The target is a DUF1850 domain-containing protein from Gammaproteobacteria, possibly a single domain of it: MLSKRHNKQWLFTLGAITALSVFIVSRPMSVVQFASDDFKCTSSLHTFELQWIHSVEKELWQETYAIAGQQLLLTATQFKTFGAGTPSSADVIASTDGWLHYKIDRLLPRIHWVVSRNVKSTVLTELGIWPLYQDFADYAEIQIQVMQVPRWHYFTQESCDDYFKRP

Its site combines an exposed strand edge and neighbouring loops, with aromatic, aliphatic and charged side chains.

The starting design is an 80-residue minibinder: DDDDDDFDYFYSLLDDFADDDDDIEEVQFYAKRDDDDPDLIYFLIRIFAKDGYYIMPPDEVDEDQLYRLLELFLDLVASR

Co-folded model of the target and the binder:
């Protein structure tokens, strides 16, 4: 005859492990979603940059973003030369890498980025680059936003990391 | 000068768009004709709204296409 005490202890241990496992995989995490029409992917990026060619000056321009809670923080704009649409020169400093740097701190709930081959719209990350202009039609809208999802849900989503290519 | 007056229609269009929508916080529009080909226009538009940031990076287009792209962009913002 099996001991009821041994069965009770085993069932309690299994219940505790199950509860801990559910707690761990259910904890929320912040992810960045990239979406366009039918396409969606997510990534656990902390920061990324949006880069394009400024058509007037034929020079690179980029915007740096960070995750701030449930929002995106536009932290800086960077460009090689002053030209059409650049910030006021009074707030711009040169850096040692040859870029002009304009520091901004602007919280944004979402980015709606219209991309094209003419300006070579590109996402830069620590994991690699994603030249969006190669994968989307000209003037397609790319929506970028922070999402809070359970950890188990993140692993079932399409990953943006598969599109980041190391140079 | 002539460059400032070239785009008055587009500035008025954007001012009217922003005035009609309380959720629009800021509109930035810049346009310039190409030095070598005056039929080509470089433009930039940014709109900061309460629900998000809308940007169409600069492109090189003629005036008819600029009008069409601005309509597309403003329709995008209005449909939010």
């Amino acid at each position: 005859m099996l001991s009821k005490r041994h069965n009770k202890q085993w069932l309690f241990t299994l219940g505790a492990i199950t509860a801990l496992s559910v707690f761990i995989v259910s904890r929320p995490m912040s992810v960045v979603q990239f979406a366009s029409d039918d396409f969606k992917c997510t990534s656990s990026l902390h920061t990324f940059e949006l880069q394009w060619i400024h058509s007037v000056e034929k020079e690179l321009w980029q915007e740096t973003y960070a995750i701030a809670g449930q929002q995106l923080l536009l932290t800086a704009t960077q460009f090689k030369t002053f030209g059409a649409g650049t910030p006021s020169s009074a707030d711009v400093i040169a850096s040692t890498d040859g870029w002009l740097h304009y520091k901004i701190d602007r919280l944004l709930p979402r980015i709606h980025w219209v991309v094209s081959r003419n300006v070579k719209s590109t996402v830069l990350t620590e994991l690699g680059i994603w030249p969006l202009y190669q994968d989307f039609a000209d003037y397609a809208e790319i929506q970028i936003q922070v999402m809070q999802v359970p950890r188990w849900h993140y692993f079932t989503q399409e990953s943006c990391d598969d599109y980041f290519k190391r140079p | 000068d002539d460059d400032d007056d070239d785009f008055d229609y587009f500035y008025s269009l954007l001012d009217d768009f922003a005035d009609d929508d309380d959720d629009i916080e800021e509109v930035q529009f810049y346009a310039k004709r190409d030095d070598d080909d005056p039929d080509l226009i470089y433009f930039l538009i940014r709109i900061f709204a309460k629900d998000g940031y809308y940007i169409m990076p600069p492109d090189e287009v003629d005036e008819d296409q600029l009008y069409r792209l601005l309509e597309l962009f403003l329709d995008l913002v209005a449909s939010r």

Its third strand pairs through backbone hydrogen bonds with target Arg110, His112 and Val114. Each candidate mutates the best binder so far, the working design, and is compared with it. All structures and binding effects here are computed, not measured.

## Candidate 1

What do Tyr54→Gln and Leu76→Ala do to the strength of the complex? They are predicted to weaken it greatly. On the pairing strand, Tyr54 hydrogen-bonds to and rests against target His112, which glutamine only grazes. In the second helix, alanine loses leucine's contact with target Glu141. The binder also shifts, and neither mutation can be blamed alone.

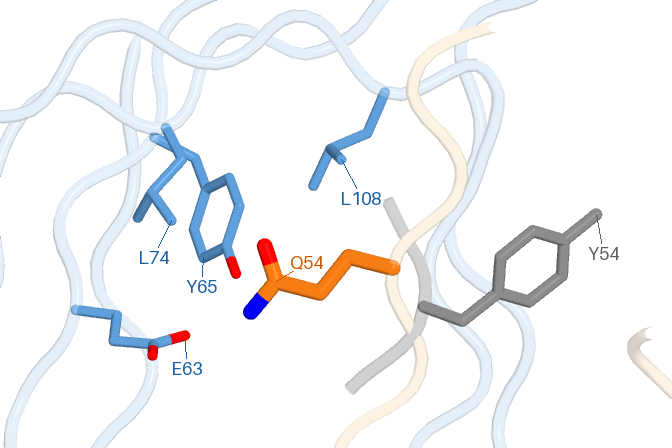
Tyr54→Gln, with the old binder laid onto the new pose, shows the old side chain in gray, the new in orange, and target Glu63, Tyr65, Leu74 and Leu108 in blue. In every panel, a dashed line is a polar contact in that particular model; some don't hold up in repeat predictions, and the text doesn't count them.

## Candidate 2

Are Asp59→Ser and Leu69→Tyr harmful or helpful? Neither, according to the prediction. Serine gives up the third strand's hydrogen bonds to target Asn118 and Tyr139, while helix position 69 still leans on that tyrosine. Either those bonds matter little or the larger ring compensates.

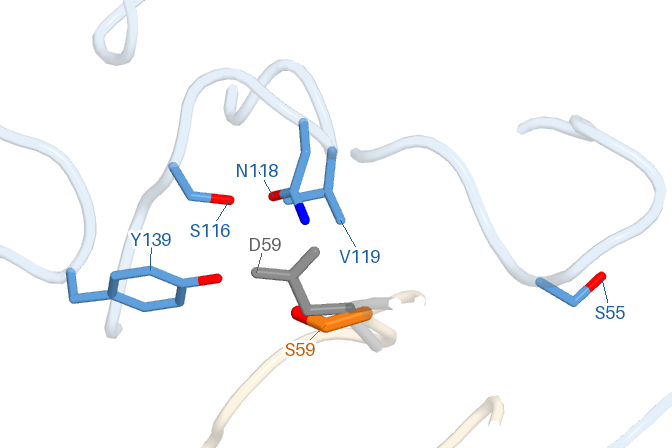
Asp59→Ser appears beside target Asn118, Val119 and Tyr139.

## Candidate 3

Should you expect Gly52→Tyr to boost binding? No, expect a steep decline. Gly52, at the start of the pairing strand, lightly brushes target Pro109 and Arg110. With tyrosine, the binder cannot be placed reliably, so there are no contacts to interpret. The position may need glycine's smallness or backbone freedom.

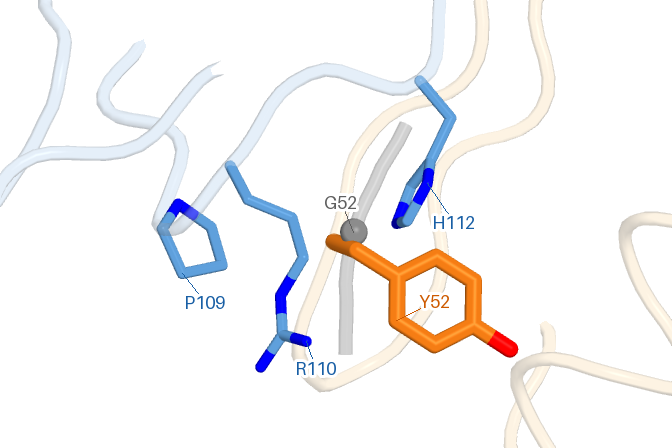
Gly52→Tyr is shown with target Pro109, Arg110 and His112.

## Candidate 4

Would Tyr53→Trp strengthen the binder's grip? No, the modelled grip weakens. This pairing-strand tyrosine hydrogen-bonds to target Glu63 and nestles against Leu108 and Ile111. Tryptophan keeps the backbone pairing and reaches target Leu74, but loses Glu63 and Ile111. The pocket seems to prefer a ring tipped with a hydroxyl.

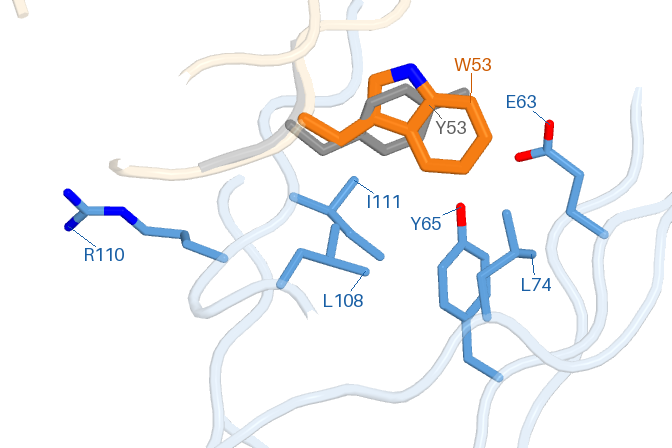
Tyr53→Trp sits among target Glu63, Leu74, Leu108 and Ile111.

## Candidate 5

Is Tyr54→Arg tolerated without loss of affinity? No, predicted affinity falls sharply. Arginine still lies against target His112 but makes no hydrogen bond to it, and binder Leu76 loses target Glu141. A flexible positive side chain may be unwelcome beside a target strand that already carries Arg110.

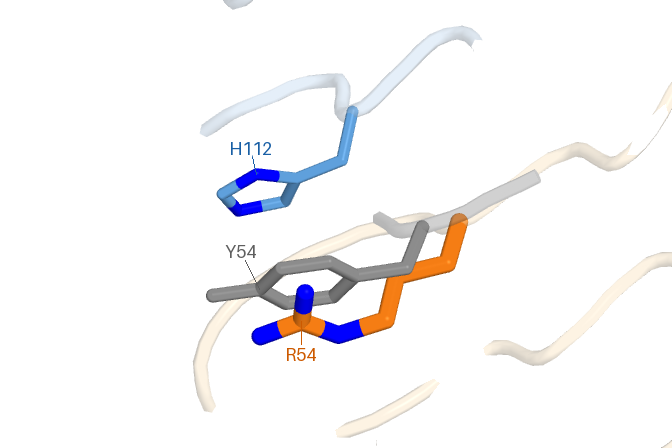
Tyr54→Arg is drawn with target His112.

## Candidate 6

Is complex formation favoured or disfavoured by Met56→Tyr? Neither, as computed. On the pairing strand, tyrosine keeps methionine's contact with target Val114 and adds Tyr139, while binder Asp59 stops packing against target Asn118. Gain and loss may cancel.

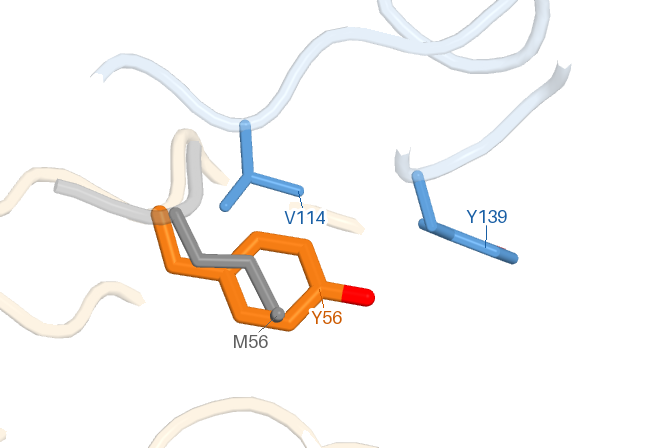
Met56→Tyr appears with target Val114 and Tyr139.

## Candidate 7

What do Phe48→Tyr and Tyr54→Ser do to the strength of the complex? Nothing notable is predicted. Either ring at second-strand position 48 covers target Arg106 and Leu108, while serine scarcely reaches target His112. The Tyr54 hydrogen bond therefore looks dispensable here, although the other mutation could mask a cost.

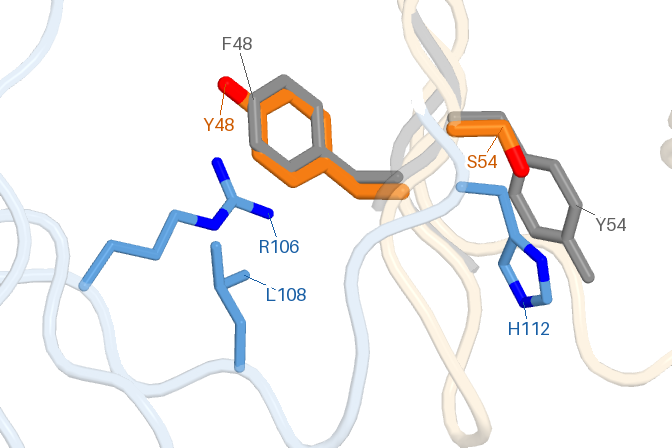
Phe48→Tyr and Tyr54→Ser are shown with target Arg106, Leu108 and His112.

## Candidate 8

Is Asp51→Phe harmful or helpful? Very harmful, the prediction suggests. This loop aspartate only skims target Pro109 and Arg110, and phenylalanine leaves the binder without a dependable placement. Contacts do not explain this, but the turn into the pairing strand may need a small polar residue.

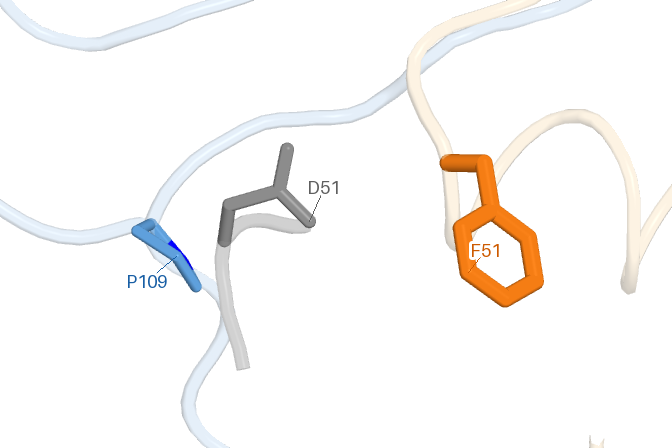
Asp51→Phe, laid onto the earlier design's pose, appears near target Pro109.

## Candidate 9

Should you expect Glu25→Leu and Pro57→Val to boost binding? No, expect a decline. In the first strand, leucine loses glutamate's faint contact with target Arg106. In the third, valine keeps target Trp52 and Val119 but loses Trp113. The binder shifts, shedding other contacts, and either mutation could be responsible.

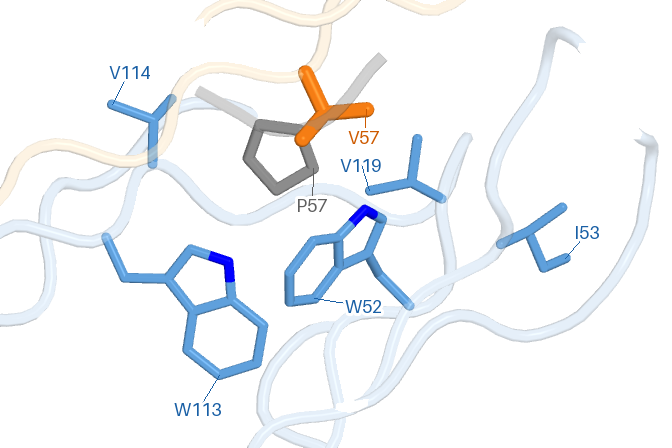
Pro57→Val sits near target Trp52, Trp113 and Val119.

## Candidate 10

Would Asp8→Asn and Arg80→Asn strengthen the grip? Yes, predicted binding strengthens, and both enter the working design, its first change. Position 8, in the first helix, has no lasting target contact either way, while the terminal position 80 now just brushes target His112. Binder Pro58 gains target Trp52, but it also does so in candidates that bring no improvement. The contacts leave this gain unexplained.

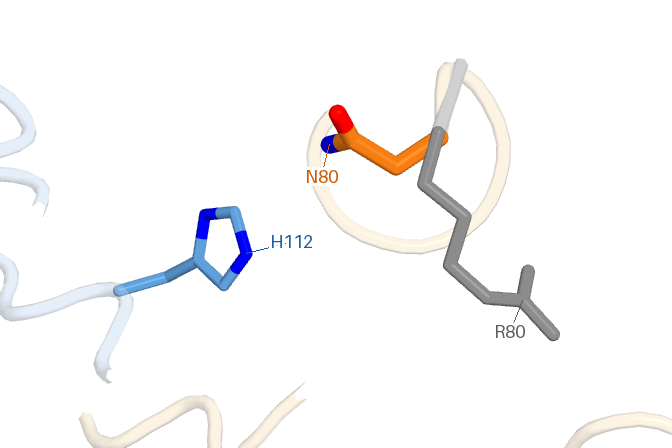
Arg80→Asn is drawn with target His112.

## Candidate 11

Is Pro58→Tyr tolerated without loss of affinity? Yes, and computed affinity even improves, so the working design takes it on. This third-strand position trades target Trp52 for Ser116, Asn118 and Tyr139, and hydrogen-bonds to the last as binder Asp59 ceases to. A broad ring with a polar tip plausibly suits this partly polar patch.

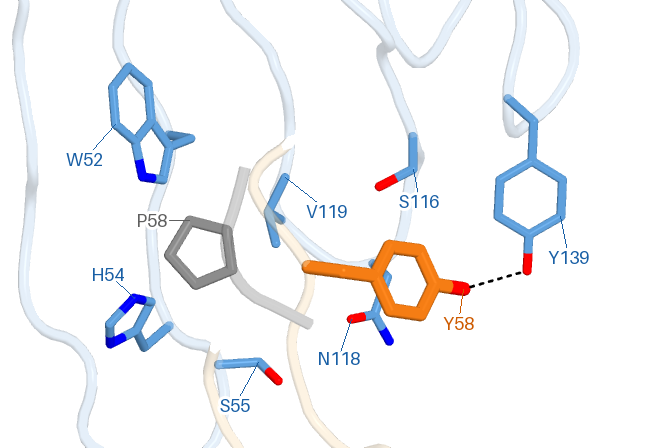
Pro58→Tyr appears among target Trp52, Ser116, Asn118 and Tyr139.

## Candidate 12

Is complex formation favoured or disfavoured by Tyr54→Asn and Glu60→Tyr? It is predicted to be disfavoured. Asparagine still meets target His112, but farther along the strand, tyrosine loses glutamate's hydrogen bond to target Ser55 and only grazes His54 and Asn118. That loss may matter, though the two effects cannot be separated.

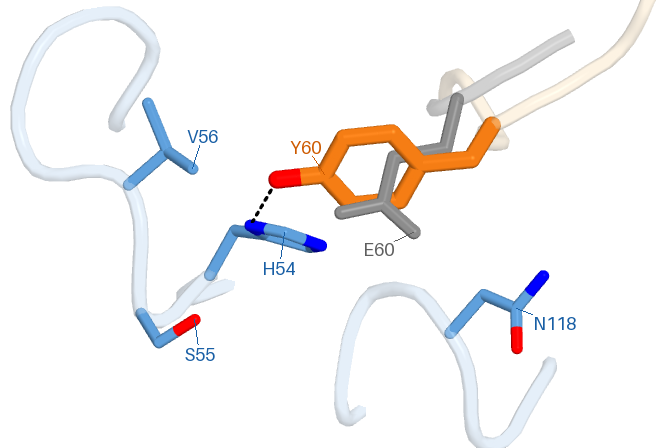
Glu60→Tyr is shown with target His54, Ser55 and Asn118.

## Candidate 13

What does Asp15→Glu do to the strength of the complex? Little or nothing, as modelled. Neither side chain at this first-helix position holds on to the target, and the charge is preserved, which probably explains the indifference.

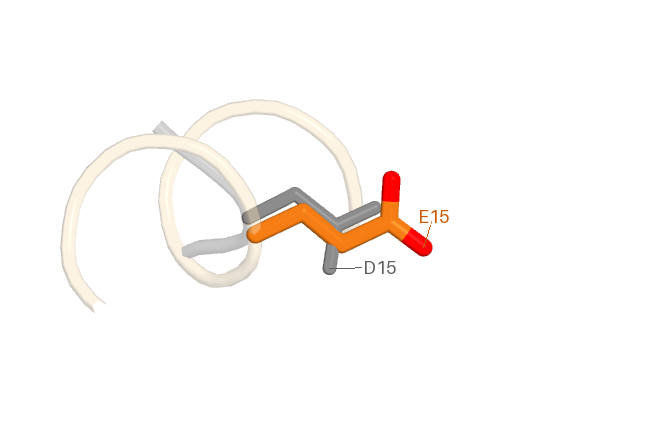
Asp15→Glu has no target residue close enough to be drawn.

## Candidate 14

Is Tyr42→His harmful or helpful? Apparently neither, going by the prediction. On the second strand, the smaller ring gives up packing against target His54 and Val56 and hardly reaches Ser55 and Lys58. New salt bridges from binder Asp59 and Glu60 to target Lys58 may make up the difference.

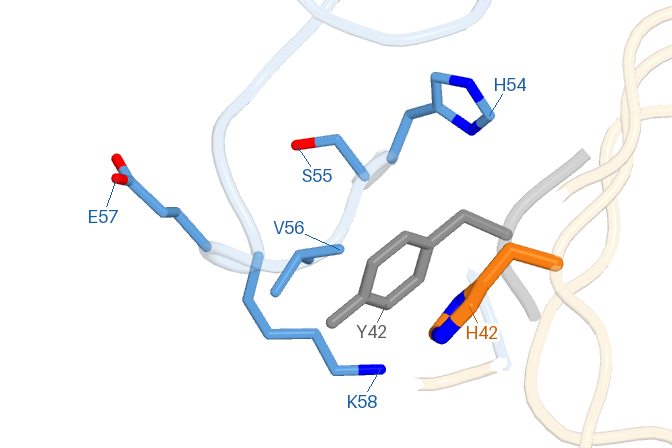
Tyr42→His appears beside target His54, Ser55, Val56 and Lys58.

## Candidate 15

Should you expect Pro57→Arg to boost binding? Yes, a boost is predicted, and the mutation joins the working design. Arginine keeps proline's contacts with target Trp52 and Val119 and extends from the third strand to target Glu59, hydrogen-bonding to its backbone. Binder Lys32 gains a salt bridge to that glutamate, and binder Tyr30 settles against target Trp61 and Phe82. Arginine's long stem seems to preserve the packing while its charged tip suits the nearby loop.

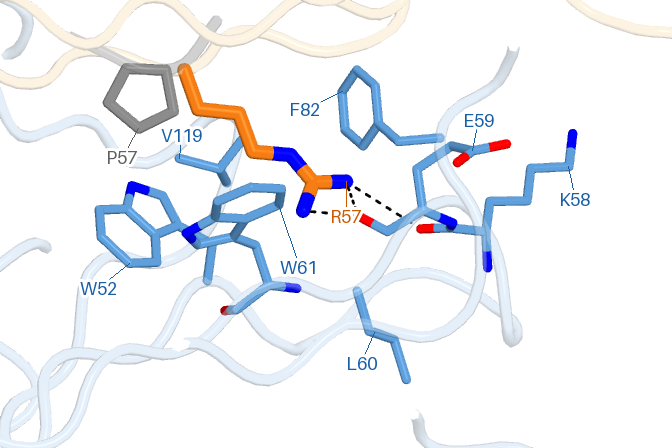
Pro57→Arg sits among target Trp52, Glu59, Trp61 and Val119.

## The resulting design

The best design carries Asp8→Asn, Pro57→Arg, Pro58→Tyr and Arg80→Asn. Its interface is modelled with confidence, and it is predicted to bind far better than the start.

Its sequence is: DDDDDDFNYFYSLLDDFADDDDDIEEVQFYAKRDDDDPDLIYFLIRIFAKDGYYIMRYDEVDEDQLYRLLELFLDLVASN

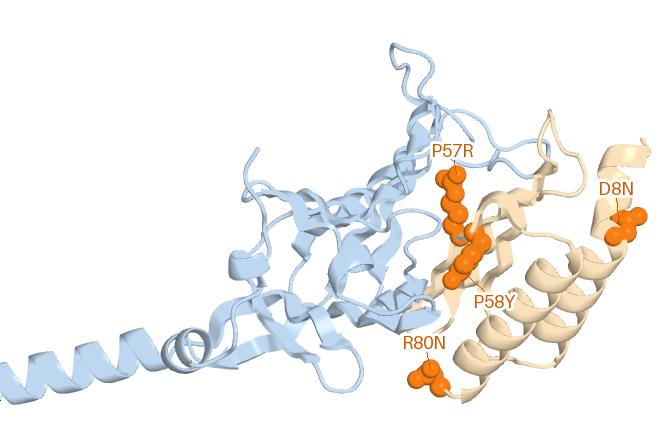
The final complex shows the target in pale blue, the binder in pale orange and the mutated side chains as orange spheres.

The predictions favour a binder strand whose positions 53 and 55 pair with the target's edge from Arg110 to Val114. Along it, they favour tyrosine at 53 to reach target Glu63, arginine at 57 to span target Trp52 and Glu59, and tyrosine at 58 against target Asn118 and Tyr139. Tyrosine is the safest choice at 54, although serine is tolerated alongside Phe48→Tyr.

Around this strand, the modelled binder uses aromatic rings at 30 and 48 and hydrophobic side chains at 44, 55, 56, 69, 73 and 76. Its Glu25 and Glu26 form salt bridges with target Arg106, its Lys32 with target Glu59, and its Arg46 with target Glu63. Most of these are not tested individually.

The predictions argue against bulky rings at binder positions 51 and 52, tryptophan at 53 and arginine at 54.